Client: What surface does this nanobody cover on its target, a bacterial chemotaxis protein?

The target sequence is: MKEFIEYLTRQIDAGRDDIMALEKDGRQDDADFAKVRTNIYEVCRTVTNALKDRPNAGAGAVKAQLERFRTAWQAALDKAREHGDARNIVVEETKLAALADVAAHFPEADR

The starting nanobody is: QVQLQESGGGLVQAGGSLRLSCAASGSIFDDDWWTWYRQAPGKQREWVATMFGDGEARYASSVEGRFTLSRDNAKNTVYLQMNSLKPEDTAVYYCNLLRDENLYWGQGTQVTVSS

Predicted structure:
């Protein structure tokens, strides 16, 4: 879990730097999507910190919560597509892509 | 949609106490998670404590035994009671709400602990 939290922290720090650079260049739409992506790493770090020491399997509880996020954001994407909501399609796709990256770095059984 | 306002920060001597408040613009729900983070100058934002929807709280090892979360549902407010404060507790403290897979952040309140 320590290495996973460090990875999430690096992504958050990199995201904040990217947002700052994009805003300075006047690229506000790109900055807004970078904020969406960075927020996903923040959410995942919050969940991980809060759950990692709970009795019964902190890693299992974290993984289950991430799967609830995936399900909820997929449903939001499906709804945005149904309504032709182009901006929210990009927002939800951004969230799911970031979550997939988080999941790819999630430790299997205390590696 | 939900707005959070922190208060209760200030200047206090080491060994002192402060109570931070986080007021929500709407009702508190049973599956809300309330988290306090803090950020000292030049450092990364640090997780401090989380209260789960059932009222259970978890604390970072650096504050366990000194800080206590509580809530008052009638006032839509979560509290962080900070006792035995140390200079290393100096930071901006941020309230965070996780609701329906969304994060909401307050603007932060400054806590300064002098030696």
């Amino acid at each position: 879990m320590k290495e996973f939290i460090e990875y999430l922290t690096r992504q958050i720090d990199a995201g904040r730097d990217d947002i700052m650079a994009l805003e300075k260049d006047g690229r506000q739409d790109d900055a807004d999507f970078a904020k969406v992506r960075t927020n996903i790493y923040e959410v995942c770090r919050t969940v991980t910190n809060a759950l990692k020491d709970r009795p019964n399997a902190g890693a299992g509880a974290v993984k289950a919560q991430l799967e609830r996020f995936r399900t909820a954001w997929q449903a939001a994407l499906d709804k945005a597509r149904e309504h032709g909501d182009a901006r929210n399609i990009v927002v939800e796709e951004t969230k799911l892509a970031a979550l997939a990256d988080v999941a790819a770095h999630f430790p299997e059984a205390d590696r | 949609q939900v707005q959070l306002q922190e208060s209760g920060g200030g200047l206090v001597q080491a060994g002192g106490s402060l109570r931070l408040s986080c007021a929500a613009s709407g009702s508190i729900f049973d599956d809300d998670w309330w988290t306090w983070y803090r950020q000292a100058p030049g450092k990364q934002r640090e997780w401090v404590a989380t209260m789960f929807g059932d009222g259970e709280a978890r604390y970072a090892s650096s504050v366990e035994g000194r800080f206590t979360l509580s809530r008052d549902n009638a006032k839509n407010t979560v509290y962080l009671q900070m006792n035995s404060l140390k200079p290393e507790d100096t930071a901006v403290y941020y309230c965070n709400l996780l609701r329906d897979e969304n994060l909401y952040w307050g603007q932060g309140t400054q806590v300064t602990v002098s030696s």

Consultant: A mostly helical face, running from the target's Glu42 past Thr46 and Ala50 to Arg54 in a loop, with Phe69 and Trp73 alongside. All structures and binding effects here are computed, not measured. Numbering is sequential along each chain, not an antibody scheme.

Client: Every change is in the binder, and each design builds on the best design so far. What about Leu98 to Pro with Leu103 to Lys, in CDR3?

Consultant: That design is predicted to bind more weakly. Leu98 originally touches the target's Phe69, and Leu103 its Glu42 and Val43. The variant has no reliable pose, so its contacts cannot explain the result.

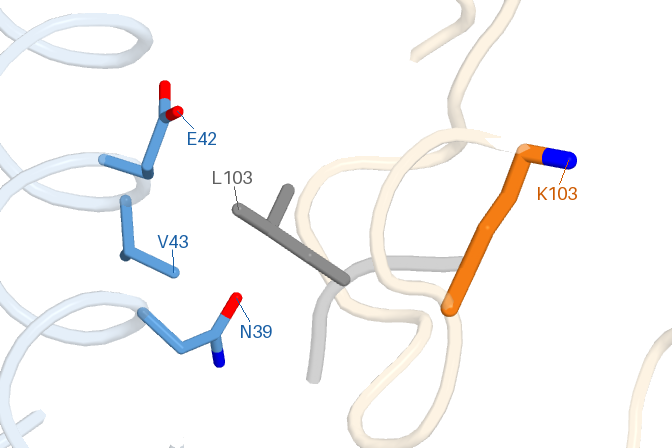
Leu103 to Lys overlaid on the earlier pose near target Asn39, Glu42 and Val43, with the old side chain gray, the new orange and target residues blue. Dashes in these pictures mark polar contacts in a single prediction; the text goes by what most predictions agree on, which may be fewer bonds.

Client: And Glu101 to Phe with Asn102 to Trp, also in CDR3?

Consultant: Predicted affinity increases greatly, making this the best design so far. Phe101 meets the same target residues as the glutamate, Phe69, Ala72 and Trp73, but a ring probably suits that nonpolar patch better than a charge. Asn102 only grazes the target's Lys95, whereas Trp102 lies against Val36, Asn39 and Lys95. The binder's Leu103 also gains a backbone hydrogen bond to target Asn39. The changes share the credit.

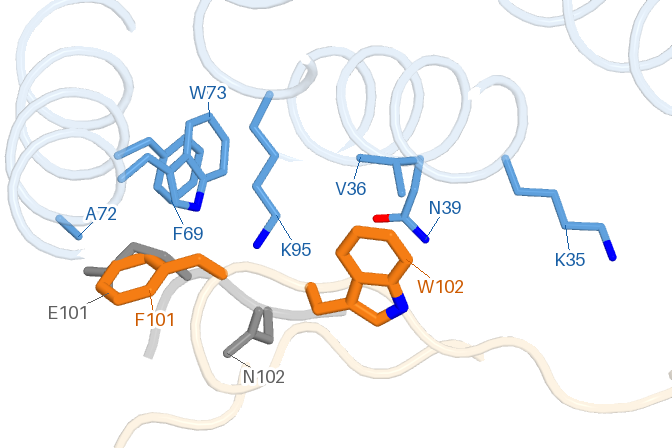
Glu101 to Phe and Asn102 to Trp beside target Val36, Asn39, Phe69, Trp73 and Lys95.

Client: What happens with Trp102 to Tyr and Leu103 to Gln?

Consultant: It is a much poorer predicted binder. Tyr102 hydrogen-bonds to target Lys95 but gives up Val36 and Asn39. Gln103 hydrogen-bonds to target Asn39 and keeps Val43, but loses Glu42 and Thr46. The polar bonds apparently cannot replace the lost packing.

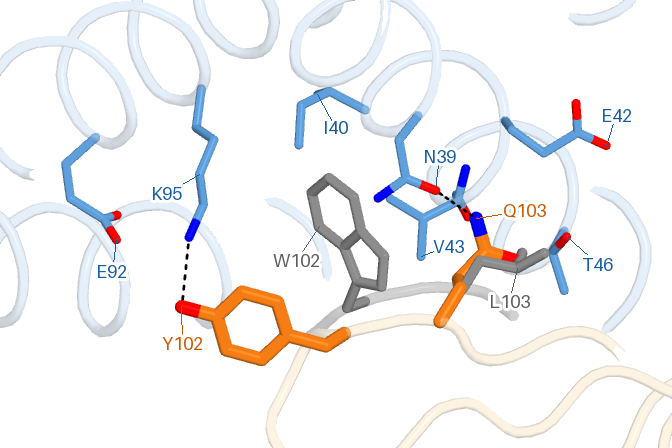
Trp102 to Tyr and Leu103 to Gln near target Asn39, Val43 and Lys95.

Client: How does Arg58 to Ala, in CDR2, fare?

Consultant: It is predicted to be helpful and is carried forward. The arginine makes only glancing contacts, including with the target's like-charged Arg54. Alanine sits against target Asp53 and Arg54, and the binder's Asp54 regains a salt bridge to Arg54. Removing bulk and positive charge probably lets the loop settle.

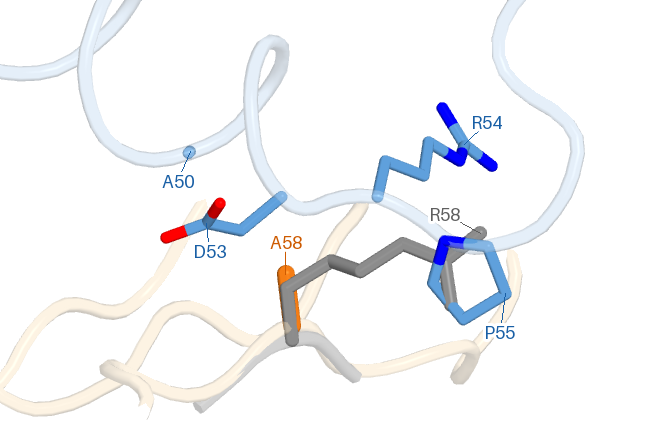
Arg58 to Ala beside target Ala50, Asp53 and Arg54.

Client: In the same loop, what of Phe52 to Leu with Glu56 to Asp?

Consultant: Predicted affinity decreases. Phe52 spans the target's Ala50, Leu51 and Arg54, while leucine reaches only Arg54. Asp56 keeps the salt bridge to Arg54 but loses glutamate's packing against it. Either smaller side chain could be responsible.

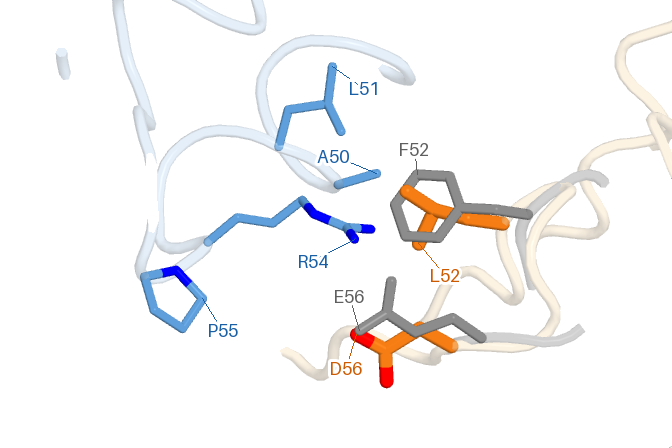
Phe52 to Leu and Glu56 to Asp near target Ala50, Leu51 and Arg54.

Client: Suppose Phe52 to Leu comes with Leu103 to Met?

Consultant: That design is predicted to bind far more weakly. Leu52 now touches only target Leu51. Met103 adds target Thr46 to Glu42 and Val43, but the backbone bond to Asn39 disappears.

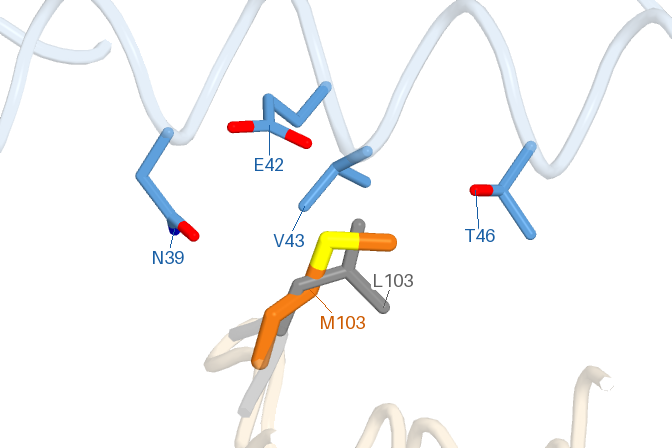
Leu103 to Met near target Asn39, Glu42, Val43 and Thr46.

Client: And Thr35 to Ser in CDR1, with Thr50 to Ser in CDR2?

Consultant: The pair is predicted to impair binding. Ser50 still meets the target's Ala50, but Ser35 only brushes target Thr46, where threonine fits closely. Each loses a methyl group, which may loosen the fit.

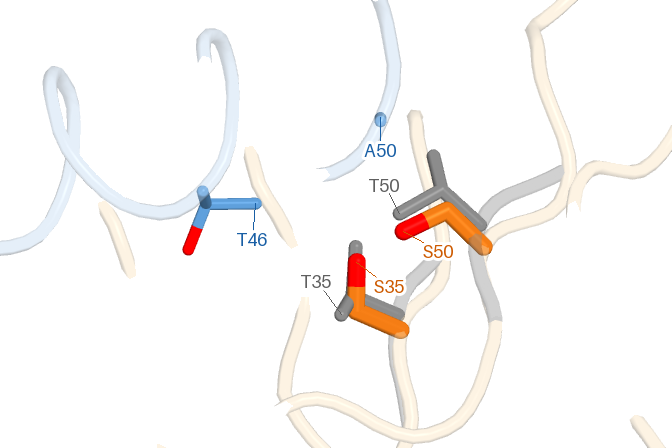
Thr35 to Ser and Thr50 to Ser beside target Thr46 and Ala50.

Client: What does Leu103 to Met do alone?

Consultant: It gives a poorer predicted binder. Methionine again reaches target Thr46 without the backbone bond to Asn39. The binder's Trp102 also loses target Lys95, and its Trp105 loses Glu42. The drop is smaller than with Leu52 included, suggesting that losing Phe52 carries its own cost.

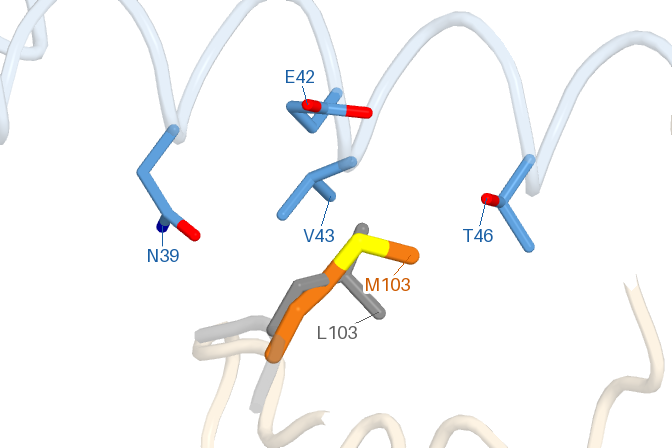
Leu103 to Met alone, with target Asn39, Glu42, Val43 and Thr46.

Client: And Leu103 to Met with Asn96 to Asp, in CDR3?

Consultant: This design is predicted to bind more tightly and becomes the best design so far. Met103 reaches target Thr46 while keeping the backbone bond to Asn39, and the binder's Tyr37 gains contact with the target's Arg45. Since methionine alone is predicted to be harmful, Asp96 seems to make the difference. The contacts don't show how: Asn96 skims target Thr46, and Asp96 has no lasting target contact.

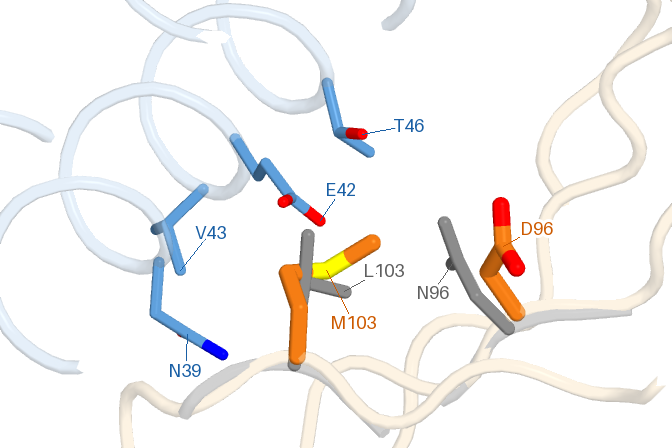
Asn96 to Asp and Leu103 to Met near target Asn39, Glu42, Val43 and Thr46.

Client: What about Trp33 to Tyr, in CDR1, with Trp102 to Ser?

Consultant: Predicted affinity decreases sharply. Trp33 rests on the target's Val47 and Leu51, whereas tyrosine only brushes Leu51, Gln65 and Arg68. Ser102 retains just a faint contact with target Asn39. Both sites probably miss the broad tryptophan ring.

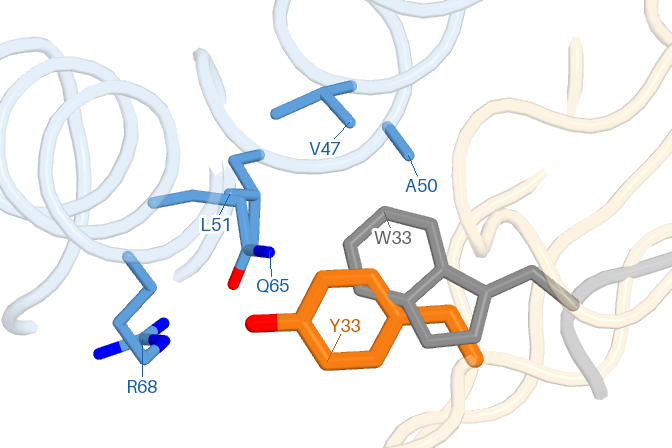
Trp33 to Tyr near target Val47, Leu51, Gln65 and Arg68.

Client: How about Thr50 to Ala with Phe101 to Thr?

Consultant: Together they are predicted to be very harmful. The new alanine hardly reaches the target's Ala50. Thr101 keeps target Trp73 and forms a backbone bond to Asn39, but abandons Phe69 and Ala72, and the binder's Met103 loses its own bond to Asn39.

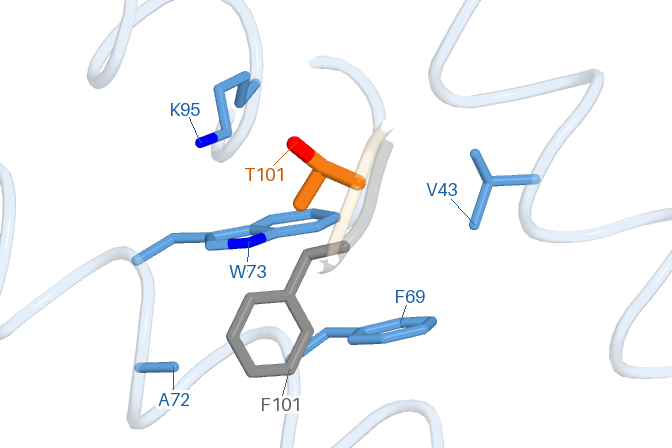
Phe101 to Thr near target Phe69, Ala72 and Trp73.

Client: And Trp33 to Val with Phe52 to Gly?

Consultant: The result is a far poorer predicted binder. No dependable pose emerges. The original rings cover the target's Val47, Ala50, Leu51 and Arg54, so removing both plausibly strips away an anchor.

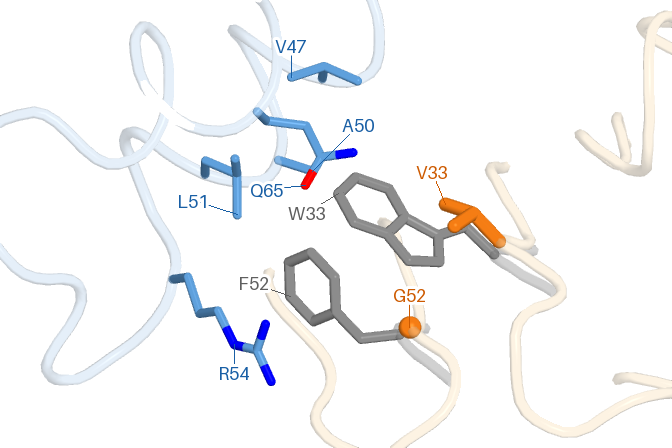
Trp33 to Val and Phe52 to Gly overlaid on the earlier pose near target Val47, Leu51 and Arg54.

Client: What of Phe52 to Asp with Met103 to Ser?

Consultant: They are predicted to impair binding severely. Asp52 forms a salt bridge with target Arg54, but the binder's Asp54 loses its own, and the ring's contacts with target Ala50 and Leu51 vanish. Ser103 keeps the backbone bond but leaves target Glu42, Val43 and Thr46. Packing is lost for no apparent electrostatic gain.

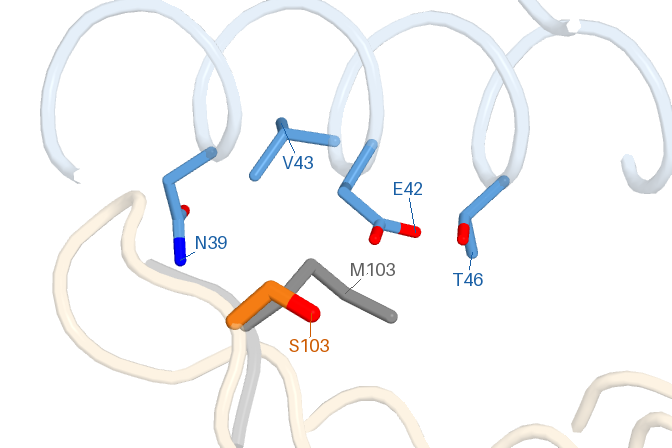
Met103 to Ser beside target Asn39, Glu42, Val43 and Thr46.

Client: And Leu98 to Trp by itself?

Consultant: It is predicted to bind much more weakly. Leucine here touches target Val43, and tryptophan adds Thr46 and Val47. However, the binder's Thr35, Tyr37 and Trp47 lose packing against target Thr46, Arg45 and Asp53, respectively. The bulky ring may wedge the surfaces apart.

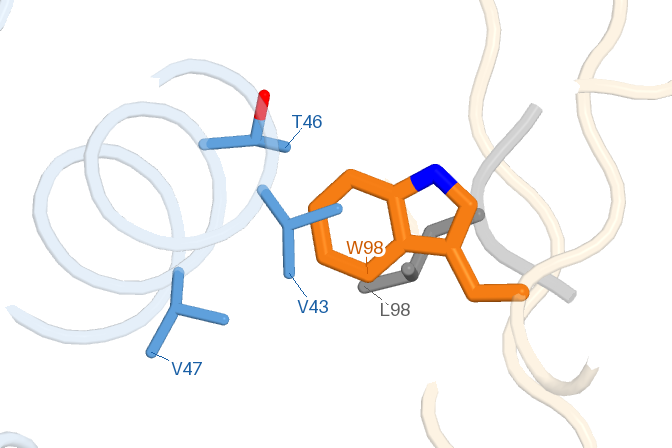
Leu98 to Trp near target Val43, Thr46 and Val47.

Client: What about Tyr59 to Phe, in CDR2, with Trp102 to Ala?

Consultant: Predicted affinity decreases steeply. The pose shifts, and position 59 loses its marginal contact with target Asp53. Ala102 scarcely meets target Asn39 and leaves Val36 and Lys95 altogether. That larger loss is the likelier cause, though neither change is isolated.

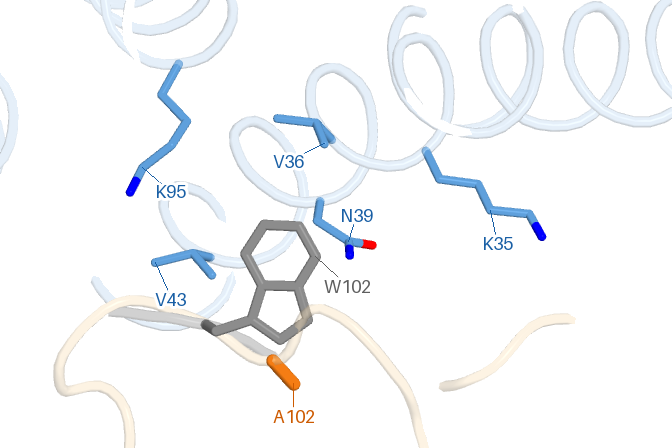
Trp102 to Ala near target Val36, Asn39 and Lys95.

Client: And Trp33 to Tyr with Phe52 to Tyr?

Consultant: This is a much poorer predicted binder. Tyr33 trades target Leu51 for Thr46 and Ala50, keeping Val47, while Tyr52 holds only Leu51. The binder's Thr35 loses target Thr46 too. Ring shape or the added hydroxyls may disturb the fit.

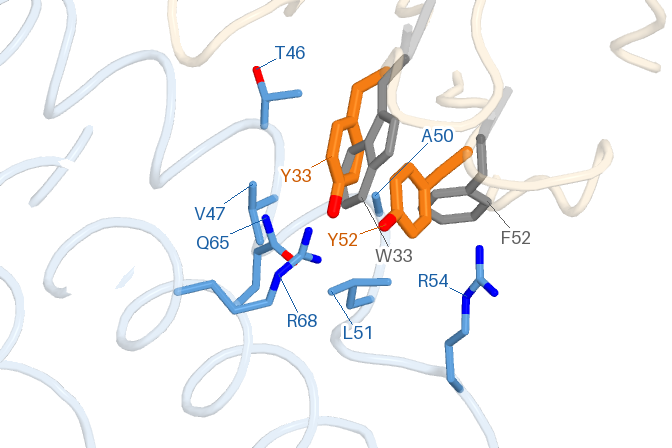
Trp33 to Tyr and Phe52 to Tyr near target Thr46, Val47, Ala50 and Leu51.

Client: How does Phe101 to Ile fare?

Consultant: It is predicted to be very harmful. Isoleucine touches target Trp73 and Lys95 but loses Phe69 and Ala72. The binder's Trp102 also leaves target Val36, and Met103 loses its backbone bond. A flat ring, beyond mere hydrophobicity, seems to matter here.

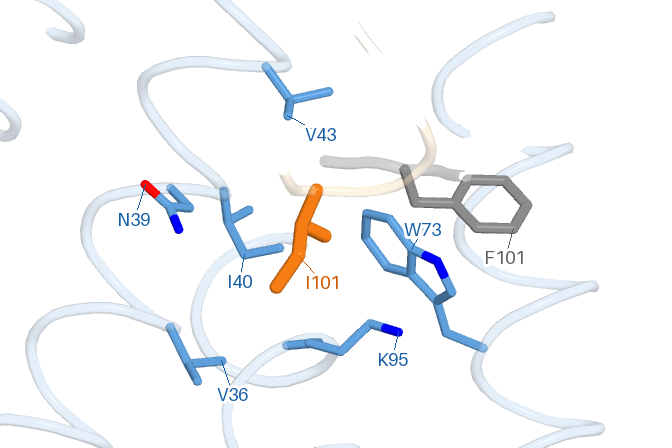
Phe101 to Ile, with the old binder overlaid on the new pose, near target Val36, Trp73 and Lys95.

Client: And Trp33 to Phe with Trp102 to Phe?

Consultant: That design is predicted to bind far more weakly. Phe33 keeps only target Val47 and Phe102 only Asn39, and Met103's backbone bond is lost. The smaller rings seem unable to span the same surface.

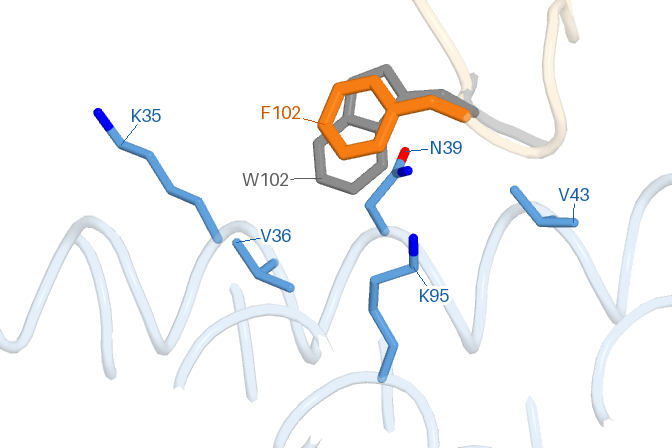
Trp102 to Phe near target Val36, Asn39 and Lys95.

Client: Which design is best overall?

Consultant: The one carrying Arg58 to Ala, Asn96 to Asp, Glu101 to Phe, Asn102 to Trp and Leu103 to Met. It is predicted to bind far more tightly than the start, with a confidently modelled interface.

Its sequence is: QVQLQESGGGLVQAGGSLRLSCAASGSIFDDDWWTWYRQAPGKQREWVATMFGDGEAAYASSVEGRFTLSRDNAKNTVYLQMNSLKPEDTAVYYCDLLRDFWMYWGQGTQVTVSS

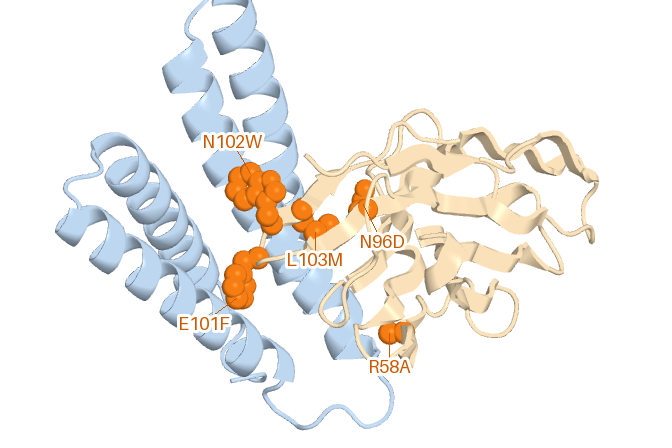
The final complex, with the target pale blue, the binder pale orange and the changed side chains as orange spheres.

Client: So what does this target want from a binder?

Consultant: The predictions favor large aromatic side chains at both ends of the site. At one end, Phe101 covers the target's Phe69, Ala72 and Trp73, and Trp102 its Val36, Asn39 and Lys95. At the other, Trp33 and Phe52 cover its Val47, Ala50 and Leu51. Around the target's Arg54, they favor the binder's acidic Asp54 and Glu56, with a small, neutral residue at 58.

In between, they favor threonines at binder positions 35 and 50, leucine at 98, and a nonpolar side chain at 103 with its backbone bonded to target Asn39. Methionine is favored there only alongside Asp96. The predictions argue against shrinking the aromatics, trading packing for polar bonds, and crowding position 98, although many changes come in pairs, leaving their separate effects uncertain.